Tuning an antibody against an EthD domain protein

The target was an EthD domain-containing protein from Chaetothyriales, an order of fungi. The site spanned helices, strands and neighbouring loops, combining hydrophobic side chains with exposed backbone and a few charges.

Target sequence: MTFHVQVLYPNDEGAKFDLDYYVKTHMPLVVEKWSKYGLKGYNVTEYKPGPDGAKPKYSTSGTLIWDKPEDVQTAMGSGDDAAAIFGDIPNFSNVQPIILSGPIVDSK

Starting antibody, heavy and light variable domains: VH: QVQLQESGPGLVKPSETLSLTCTVSGGSVSDYDWSWIRQPPGKGLEWIGYIDQGLIAFYNPSLRSRVTISVDTSKNQFSLKLSSVTAADTAVYYCARLYQSEDTGTMELDIWGQGTMVTVSS VL: DIQMTQSPSSLSASVGDRVTITCQASQDIGATLNWYQQKPGKAPKLLIYDVSSLYTGVPSRFSGSGSGTDFTFTISSLQPEDIATYYCQQQNVQSSTFGLGTKVDIK

All structures and outcomes here came from a prediction model rather than measurement, and real binding may differ. Antibody residues are labelled heavy or light and numbered sequentially along each chain.

At the start, the antibody's CDR-H2 loop lay against target Val72, Gln73 and Met76, while CDR-H3 reached target Asp12, Lys57 and the stretch from Gln96 to Ile98. CDR-L1 also met target Gln96, and CDR-L3 covered target Phe86 and Ile99. Each step modified the working design, meaning the best one so far.

Step 1 made heavy Tyr59→Ile in CDR-H2 and light Gly30→Ile in CDR-L1. The bottom line was improved predicted binding, and this became the working design. Light Gly30 had made no lasting contact, whereas the isoleucine rested on target Pro90, Asn94 and Val95. Heavy position 59 gave up a faint touch on target Gln73. Elsewhere, heavy Asp103 eased away from the like-charged target Asp12, and heavy Thr104 lost a backbone hydrogen bond to target Gln96. New packing and less repulsion plausibly outweighed the losses, though neither substitution was tested alone.

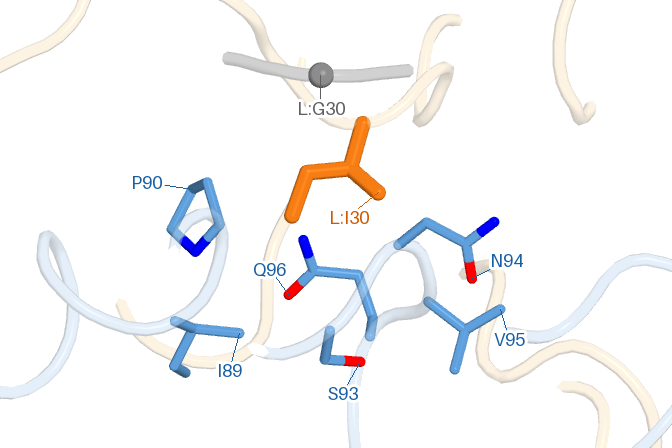
Light Gly30→Ile near target Pro90, Asn94 and Val95, with the old residue gray, the new one orange and the target's residues blue. These views use one predicted model apiece and draw its polar contacts as dashes; a bond that most other predictions lack is treated as absent in the text.

Step 2 paired heavy Ala57→Asn in CDR-H2 with light Thr32→Ala in CDR-L1. Here the substitutions lowered predicted binding and were dropped. The asparagine kept the backbone hydrogen bond to target Gln73 and added packing there, while the alanine sat more snugly on target Gln96 than threonine had. Light Ile29 and Ile30 gained contacts too, so the contacts did not explain the decline.

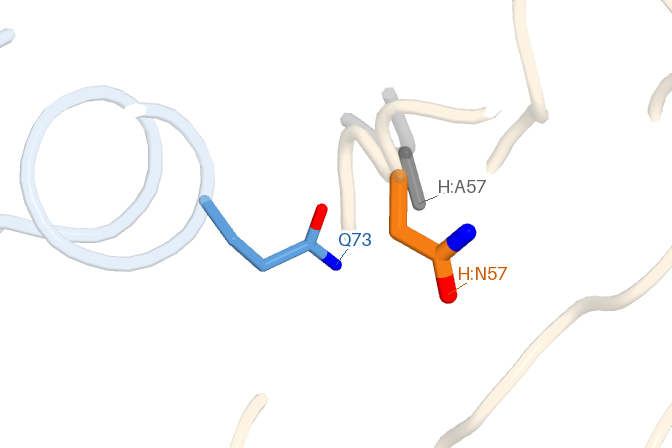
Heavy Ala57→Asn beside target Gln73.

Step 3 changed CDR-L3 with light Asn92→Thr and light Gln94→Ser. Per the model, the pair probably enhanced recognition of the target, and both joined the working design. The threonine settled against target Gln96, which asparagine had only grazed, and serine preserved the contact with target Phe86. Compact side chains may have let the loop sit more comfortably.

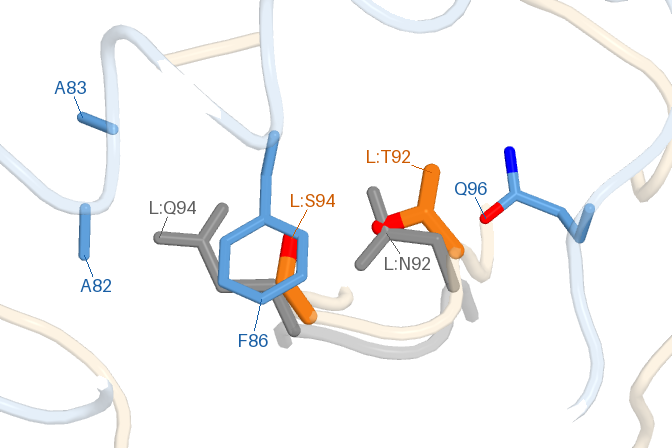
Light Asn92→Thr and Gln94→Ser with target Phe86 and Gln96.

Step 4 tried light Ile30→Thr and light Ser94→Phe. For binding to the target, this was predicted to be very harmful, and neither was kept. Threonine held on to target Asn94 but lost the isoleucine's contacts with target Pro90 and Gln96. Phenylalanine reached beyond target Phe86 to Ile89 and Ile99, yet neighbouring light Val93 came off Phe86. The large ring may have gained its contacts by crowding that neighbour.

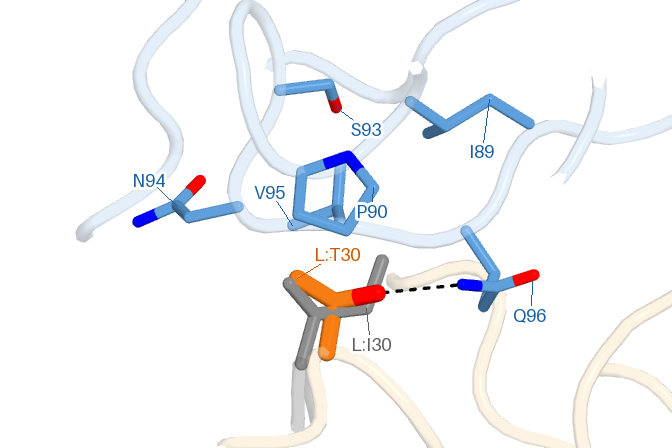
Light Ile30→Thr near target Pro90, Asn94 and Gln96.

Step 5 combined heavy Phe58→Asn in CDR-H2 with heavy Asp103→Leu in CDR-H3. The result was much poorer predicted binding, so the working design stood. The phenylalanine had lain against target Met76, which asparagine scarcely reached. The leucine, like the aspartate, only skimmed target Pro10 and Asp12, and a faint contact with target Lys57 disappeared. Aromatic rings pair well with methionine, making the lost ring the likelier cause.

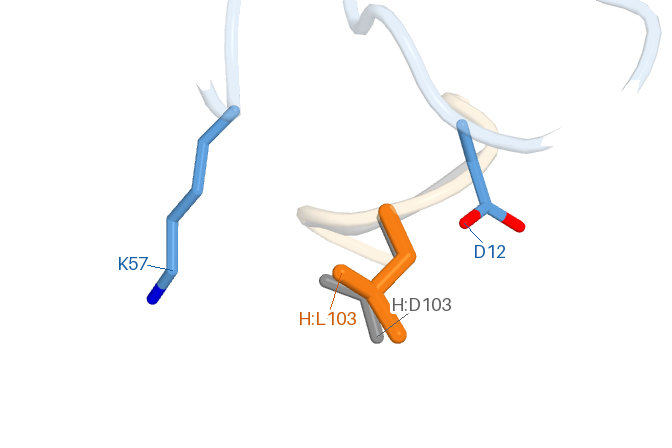
Heavy Asp103→Leu with target Asp12 and Lys57.

Step 6 placed heavy Asp52→Tyr and heavy Leu55→Asn in CDR-H2. Here the changes reduced modelled binding and were set aside. Tyrosine turned a glancing contact with target Ile99 into packing and a hydrogen bond to its backbone. Heavy position 55 stayed marginal, brushing target Ser101 as well as Gln73. Nothing in these contacts accounted for the loss.

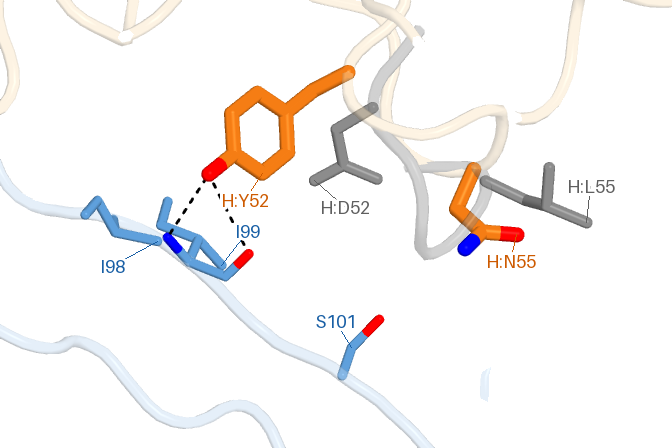
Heavy Asp52→Tyr and Leu55→Asn near target Ile98, Ile99 and Ser101.

Step 7 made heavy Phe58→Leu and heavy Asp103→Phe. According to the model, they probably impaired recognition, and both were discarded. Leucine met target Phe86 instead of Met76, while the new phenylalanine only grazed target Pro10 and Asp12. As in step 5, packing on the methionine was lost, suggesting that hydrophobicity alone was not enough at heavy position 58.

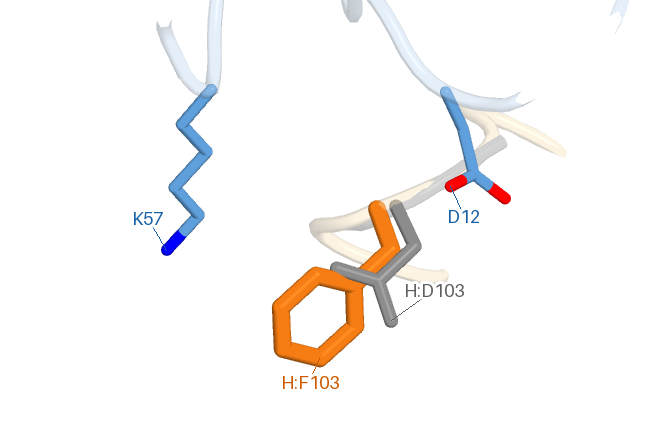
Heavy Asp103→Phe with target Asp12 and Lys57.

Step 8 joined heavy Glu108→Gly in CDR-H3 to light Ser94→Gln, which restored the starting residue. For predicted binding, the pair was harmful and was not retained. Heavy position 108 had no stable target contact either way, and glutamine met target Phe86 as serine had. The contacts offered no explanation, although a preference for serine would fit step 3, and glycine might have loosened CDR-H3.

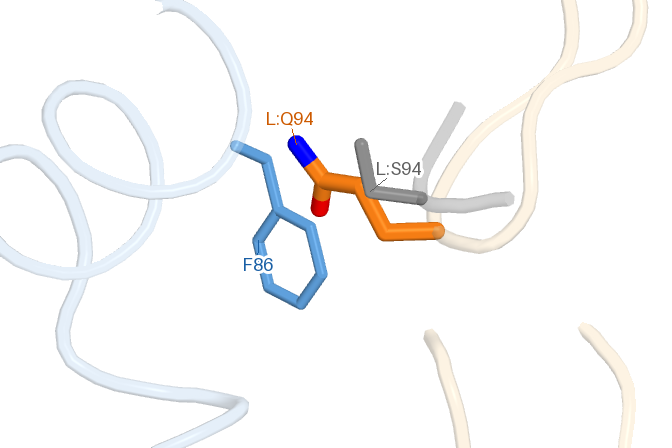
Light Ser94→Gln beside target Phe86.

Step 9 tested light Ser53→Asn in CDR-L2 and light Val93→Ile in CDR-L3. On balance, predicted binding was about the same, and the working design stayed. Light position 53 remained off the interface. Isoleucine kept the valine's packing on target Phe86 and Ile99 and its backbone hydrogen bond to target Gln96, losing only target Pro97. A similar branched side chain seemed tolerable there.

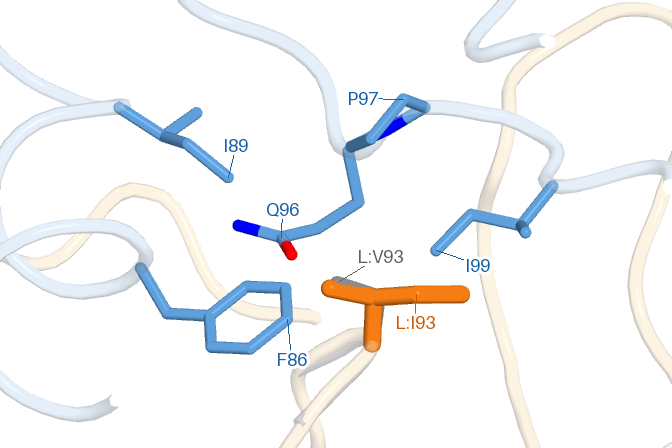
Light Val93→Ile among target Phe86, Gln96, Pro97 and Ile99.

Step 10 introduced heavy Glu102→Lys in CDR-H3 and light Ile30→Leu. Here the pair kept computed binding roughly steady and was not adopted. The charge reversal removed a salt bridge with target Lys57, but the lysine still leaned on target Ile98 and gained a backbone hydrogen bond to target Tyr58. Leucine retained target Pro90 while releasing Asn94 and Gln96. The salt bridge thus looked replaceable, perhaps because the new bond compensated.

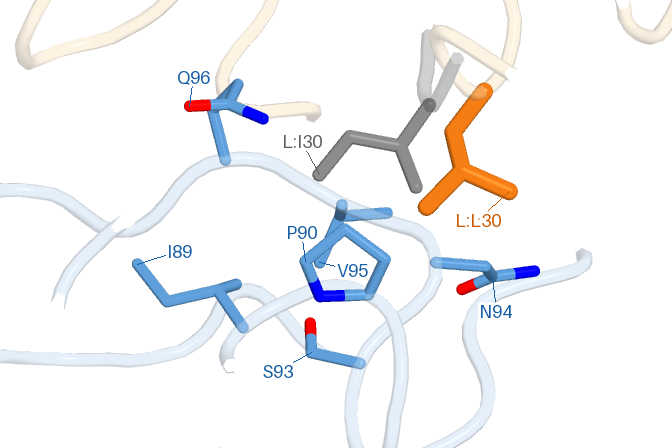
Light Ile30→Leu near target Pro90, Asn94 and Gln96.

Step 11 made light Val93→Pro and light Ser94→Gly. Per the model, these probably impaired recognition severely, and they were rejected. Proline preserved the hydrophobic contacts but lost the backbone hydrogen bond to target Gln96, consistent with its lack of an amide hydrogen. Glycine lost hold of target Phe86. Heavy Thr104 also left target Asp12, and new hydrogen bonds from heavy Asp52 and Arg64 apparently could not make up the difference.

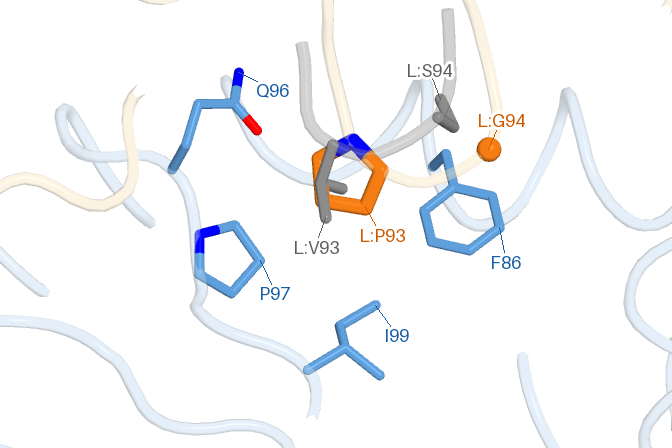
Light Val93→Pro and Ser94→Gly with target Phe86, Gln96, Pro97 and Ile99.

Step 12 altered CDR-H3 with heavy Ser101→Leu and heavy Gly105→Asp. For binding, the computed effect was strongly harmful, so neither carried forward. Leucine lost the serine's slight touch on target Ile98, and aspartate put a negative charge near target Asp12, where glycine had merely skirted target Pro10 and Gln96. Heavy Gln100 lost its grip on target Pro97 and Ile98, and heavy Glu102 lost its salt bridge. Repulsion or reduced flexibility may have shifted the whole loop.

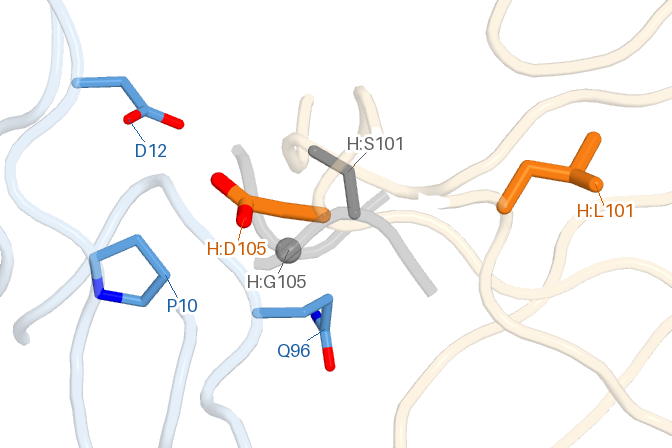
Heavy Gly105→Asp and Ser101→Leu with target Pro10, Asp12 and Gln96.

Step 13 put light Ile30→Tyr and light Ala31→Leu into CDR-L1. The upshot was poorer predicted binding, leaving the working design unchanged. Tyrosine kept target Asn94 but traded Pro90 and Gln96 for Gly14 and Val95. Light position 31 made no lasting contact before or after. The ring may have been too large for the spot beside target Pro90.

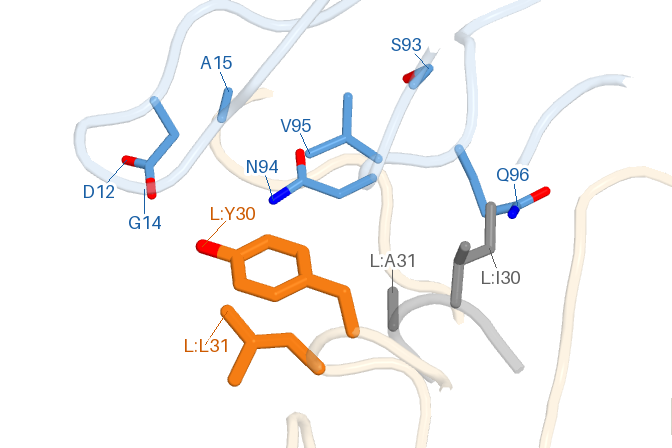
Light Ile30→Tyr and Ala31→Leu near target Gly14, Asn94 and Val95.

Step 14 combined heavy Gly54→Val in CDR-H2 with heavy Ser101→Ala. Here predicted binding fell sharply, and both were dropped. Valine pressed on the target's Ser101, which glycine had hardly reached, and alanine kept a faint contact with target Ile98. Heavy Asp103 again came close to target Asp12. That repulsion, or backbone strain from replacing glycine, could have contributed, but the contacts did not clearly explain so large a loss.

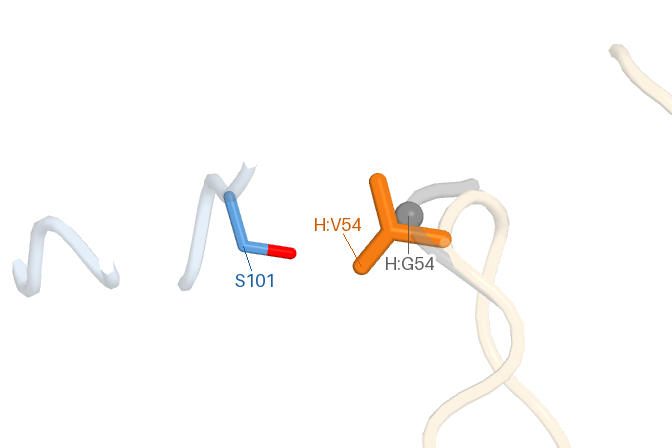
Heavy Gly54→Val beside target Ser101.

Step 15 tried heavy Phe58→Val and heavy Glu102→Asp. The model indicated that recognition probably suffered, and the pair was not kept. Aspartate preserved the salt bridge with target Lys57 but no longer covered target Ile98. Valine only brushed target Met76, and heavy Ile56 lost that methionine too. Once more, a decline accompanied removal of the ring at heavy position 58.

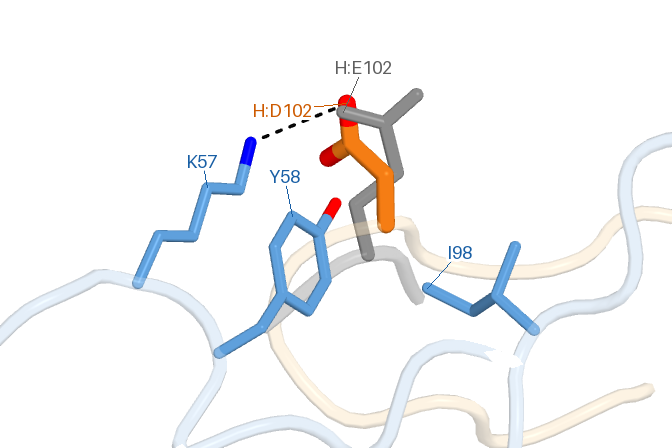
Heavy Glu102→Asp with target Lys57, Tyr58 and Ile98.

Step 16 paired heavy Ile56→Ser in CDR-H2 with light Ser94→Thr. For modelled binding, this was detrimental, and the working design remained. Serine kept target Met76 but lost Val72, and heavy Ala57 lost its hydrogen bond to target Gln73. Threonine still met target Phe86, while light Val93 exchanged packing on target Ile99 for Gln96. A small polar residue probably anchored CDR-H2 to the helix less well, though the threonine may also have mattered.

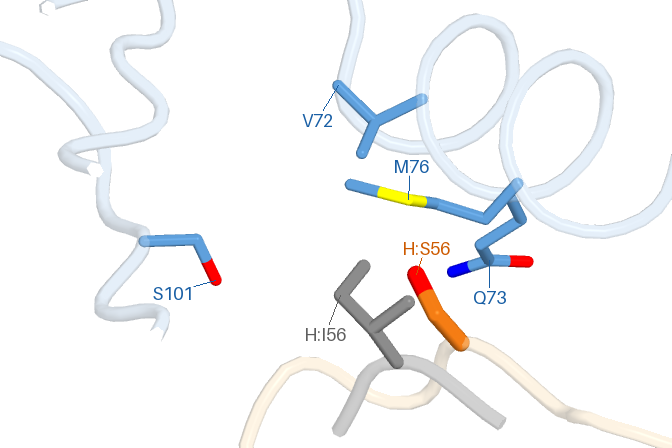
Heavy Ile56→Ser near target Val72, Gln73 and Met76.

Step 17 made heavy Phe58→His and light Ser94→Lys. The bottom line was far poorer predicted binding, and both were discarded. The old residues had rested on target Met76 and Phe86, respectively, but the variant could not be placed reliably, so its contacts were unknown. Added polarity and charge may have suited those hydrophobic partners badly.

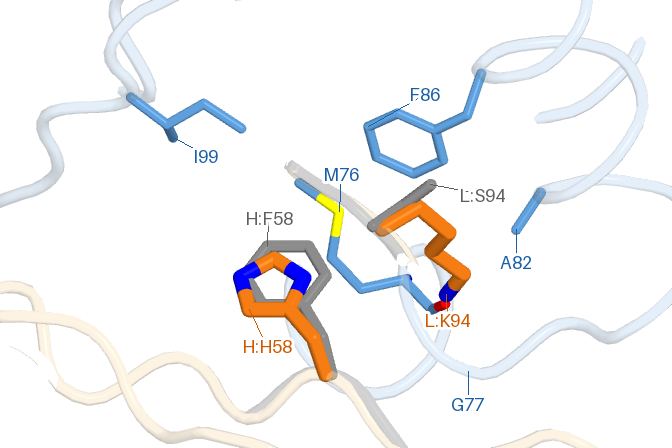
Light Ser94→Lys and heavy Phe58→His, laid onto the earlier design's pose, with target Met76 and Phe86.

Step 18 tested heavy Thr104→Ser in CDR-H3 and light Ile30→Gln. Here expected binding held about level, and neither was adopted. Threonine had rested on target Asp12, whereas serine only skimmed it and nearby residues. Glutamine kept target Pro90 and Asn94 and made a backbone hydrogen bond to target Gln96. Reaching the proline seemed to matter more than being strictly hydrophobic.

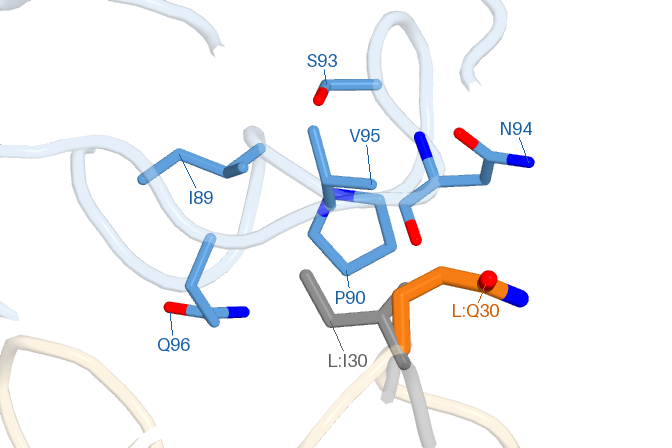
Light Ile30→Gln near target Pro90, Asn94 and Gln96.

The best design overall was the one from step 3, carrying heavy Tyr59→Ile and light Gly30→Ile, Asn92→Thr and Gln94→Ser. It was predicted to bind far better than the start, with a confidently modelled interface.

Final sequence: VH: QVQLQESGPGLVKPSETLSLTCTVSGGSVSDYDWSWIRQPPGKGLEWIGYIDQGLIAFINPSLRSRVTISVDTSKNQFSLKLSSVTAADTAVYYCARLYQSEDTGTMELDIWGQGTMVTVSS VL: DIQMTQSPSSLSASVGDRVTITCQASQDIIATLNWYQQKPGKAPKLLIYDVSSLYTGVPSRFSGSGSGTDFTFTISSLQPEDIATYYCQQQTVSSSTFGLGTKVDIK

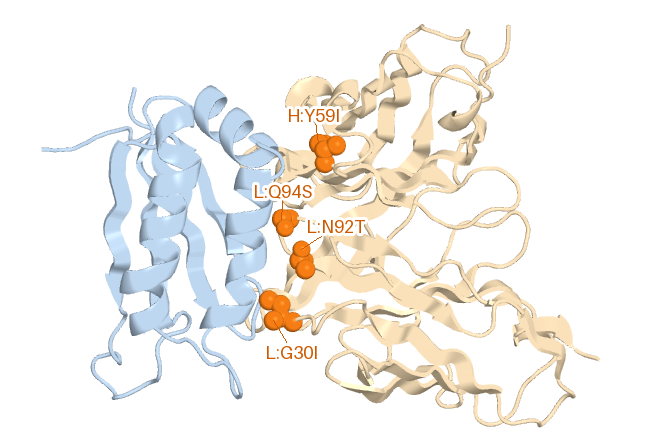
The whole final complex, with the target pale blue, the antibody pale orange and side chains that differ from the start as orange spheres.

Because substitutions came in pairs, the lessons for single positions remained inferences. On the light chain, the predictions favored a medium-sized residue at position 30 that reached target Pro90, with isoleucine, leucine and glutamine all serving. They also favored light Thr92 against target Gln96, a small serine at light 94, and valine or isoleucine at light 93, covering target Phe86 and Ile99 with its backbone free to bond to Gln96.

On the heavy chain, they favored hydrophobic Ile56 and aromatic Phe58 against the helix bearing target Val72 and Met76, supported by the backbone bond from heavy Ala57 to target Gln73. Heavy Gln100 supplied a hydrogen bond to the backbone of target Pro97, while at heavy 102, reaching target Ile98 seemed to count for more than charge. The predictions argued against acidic residues close to target Asp12, replacing the glycines at heavy 54 and 105, proline at light 93, and bulk or charge at light 94. Overall they favored preserving these anchors, since extra contacts alone did not reliably improve a design.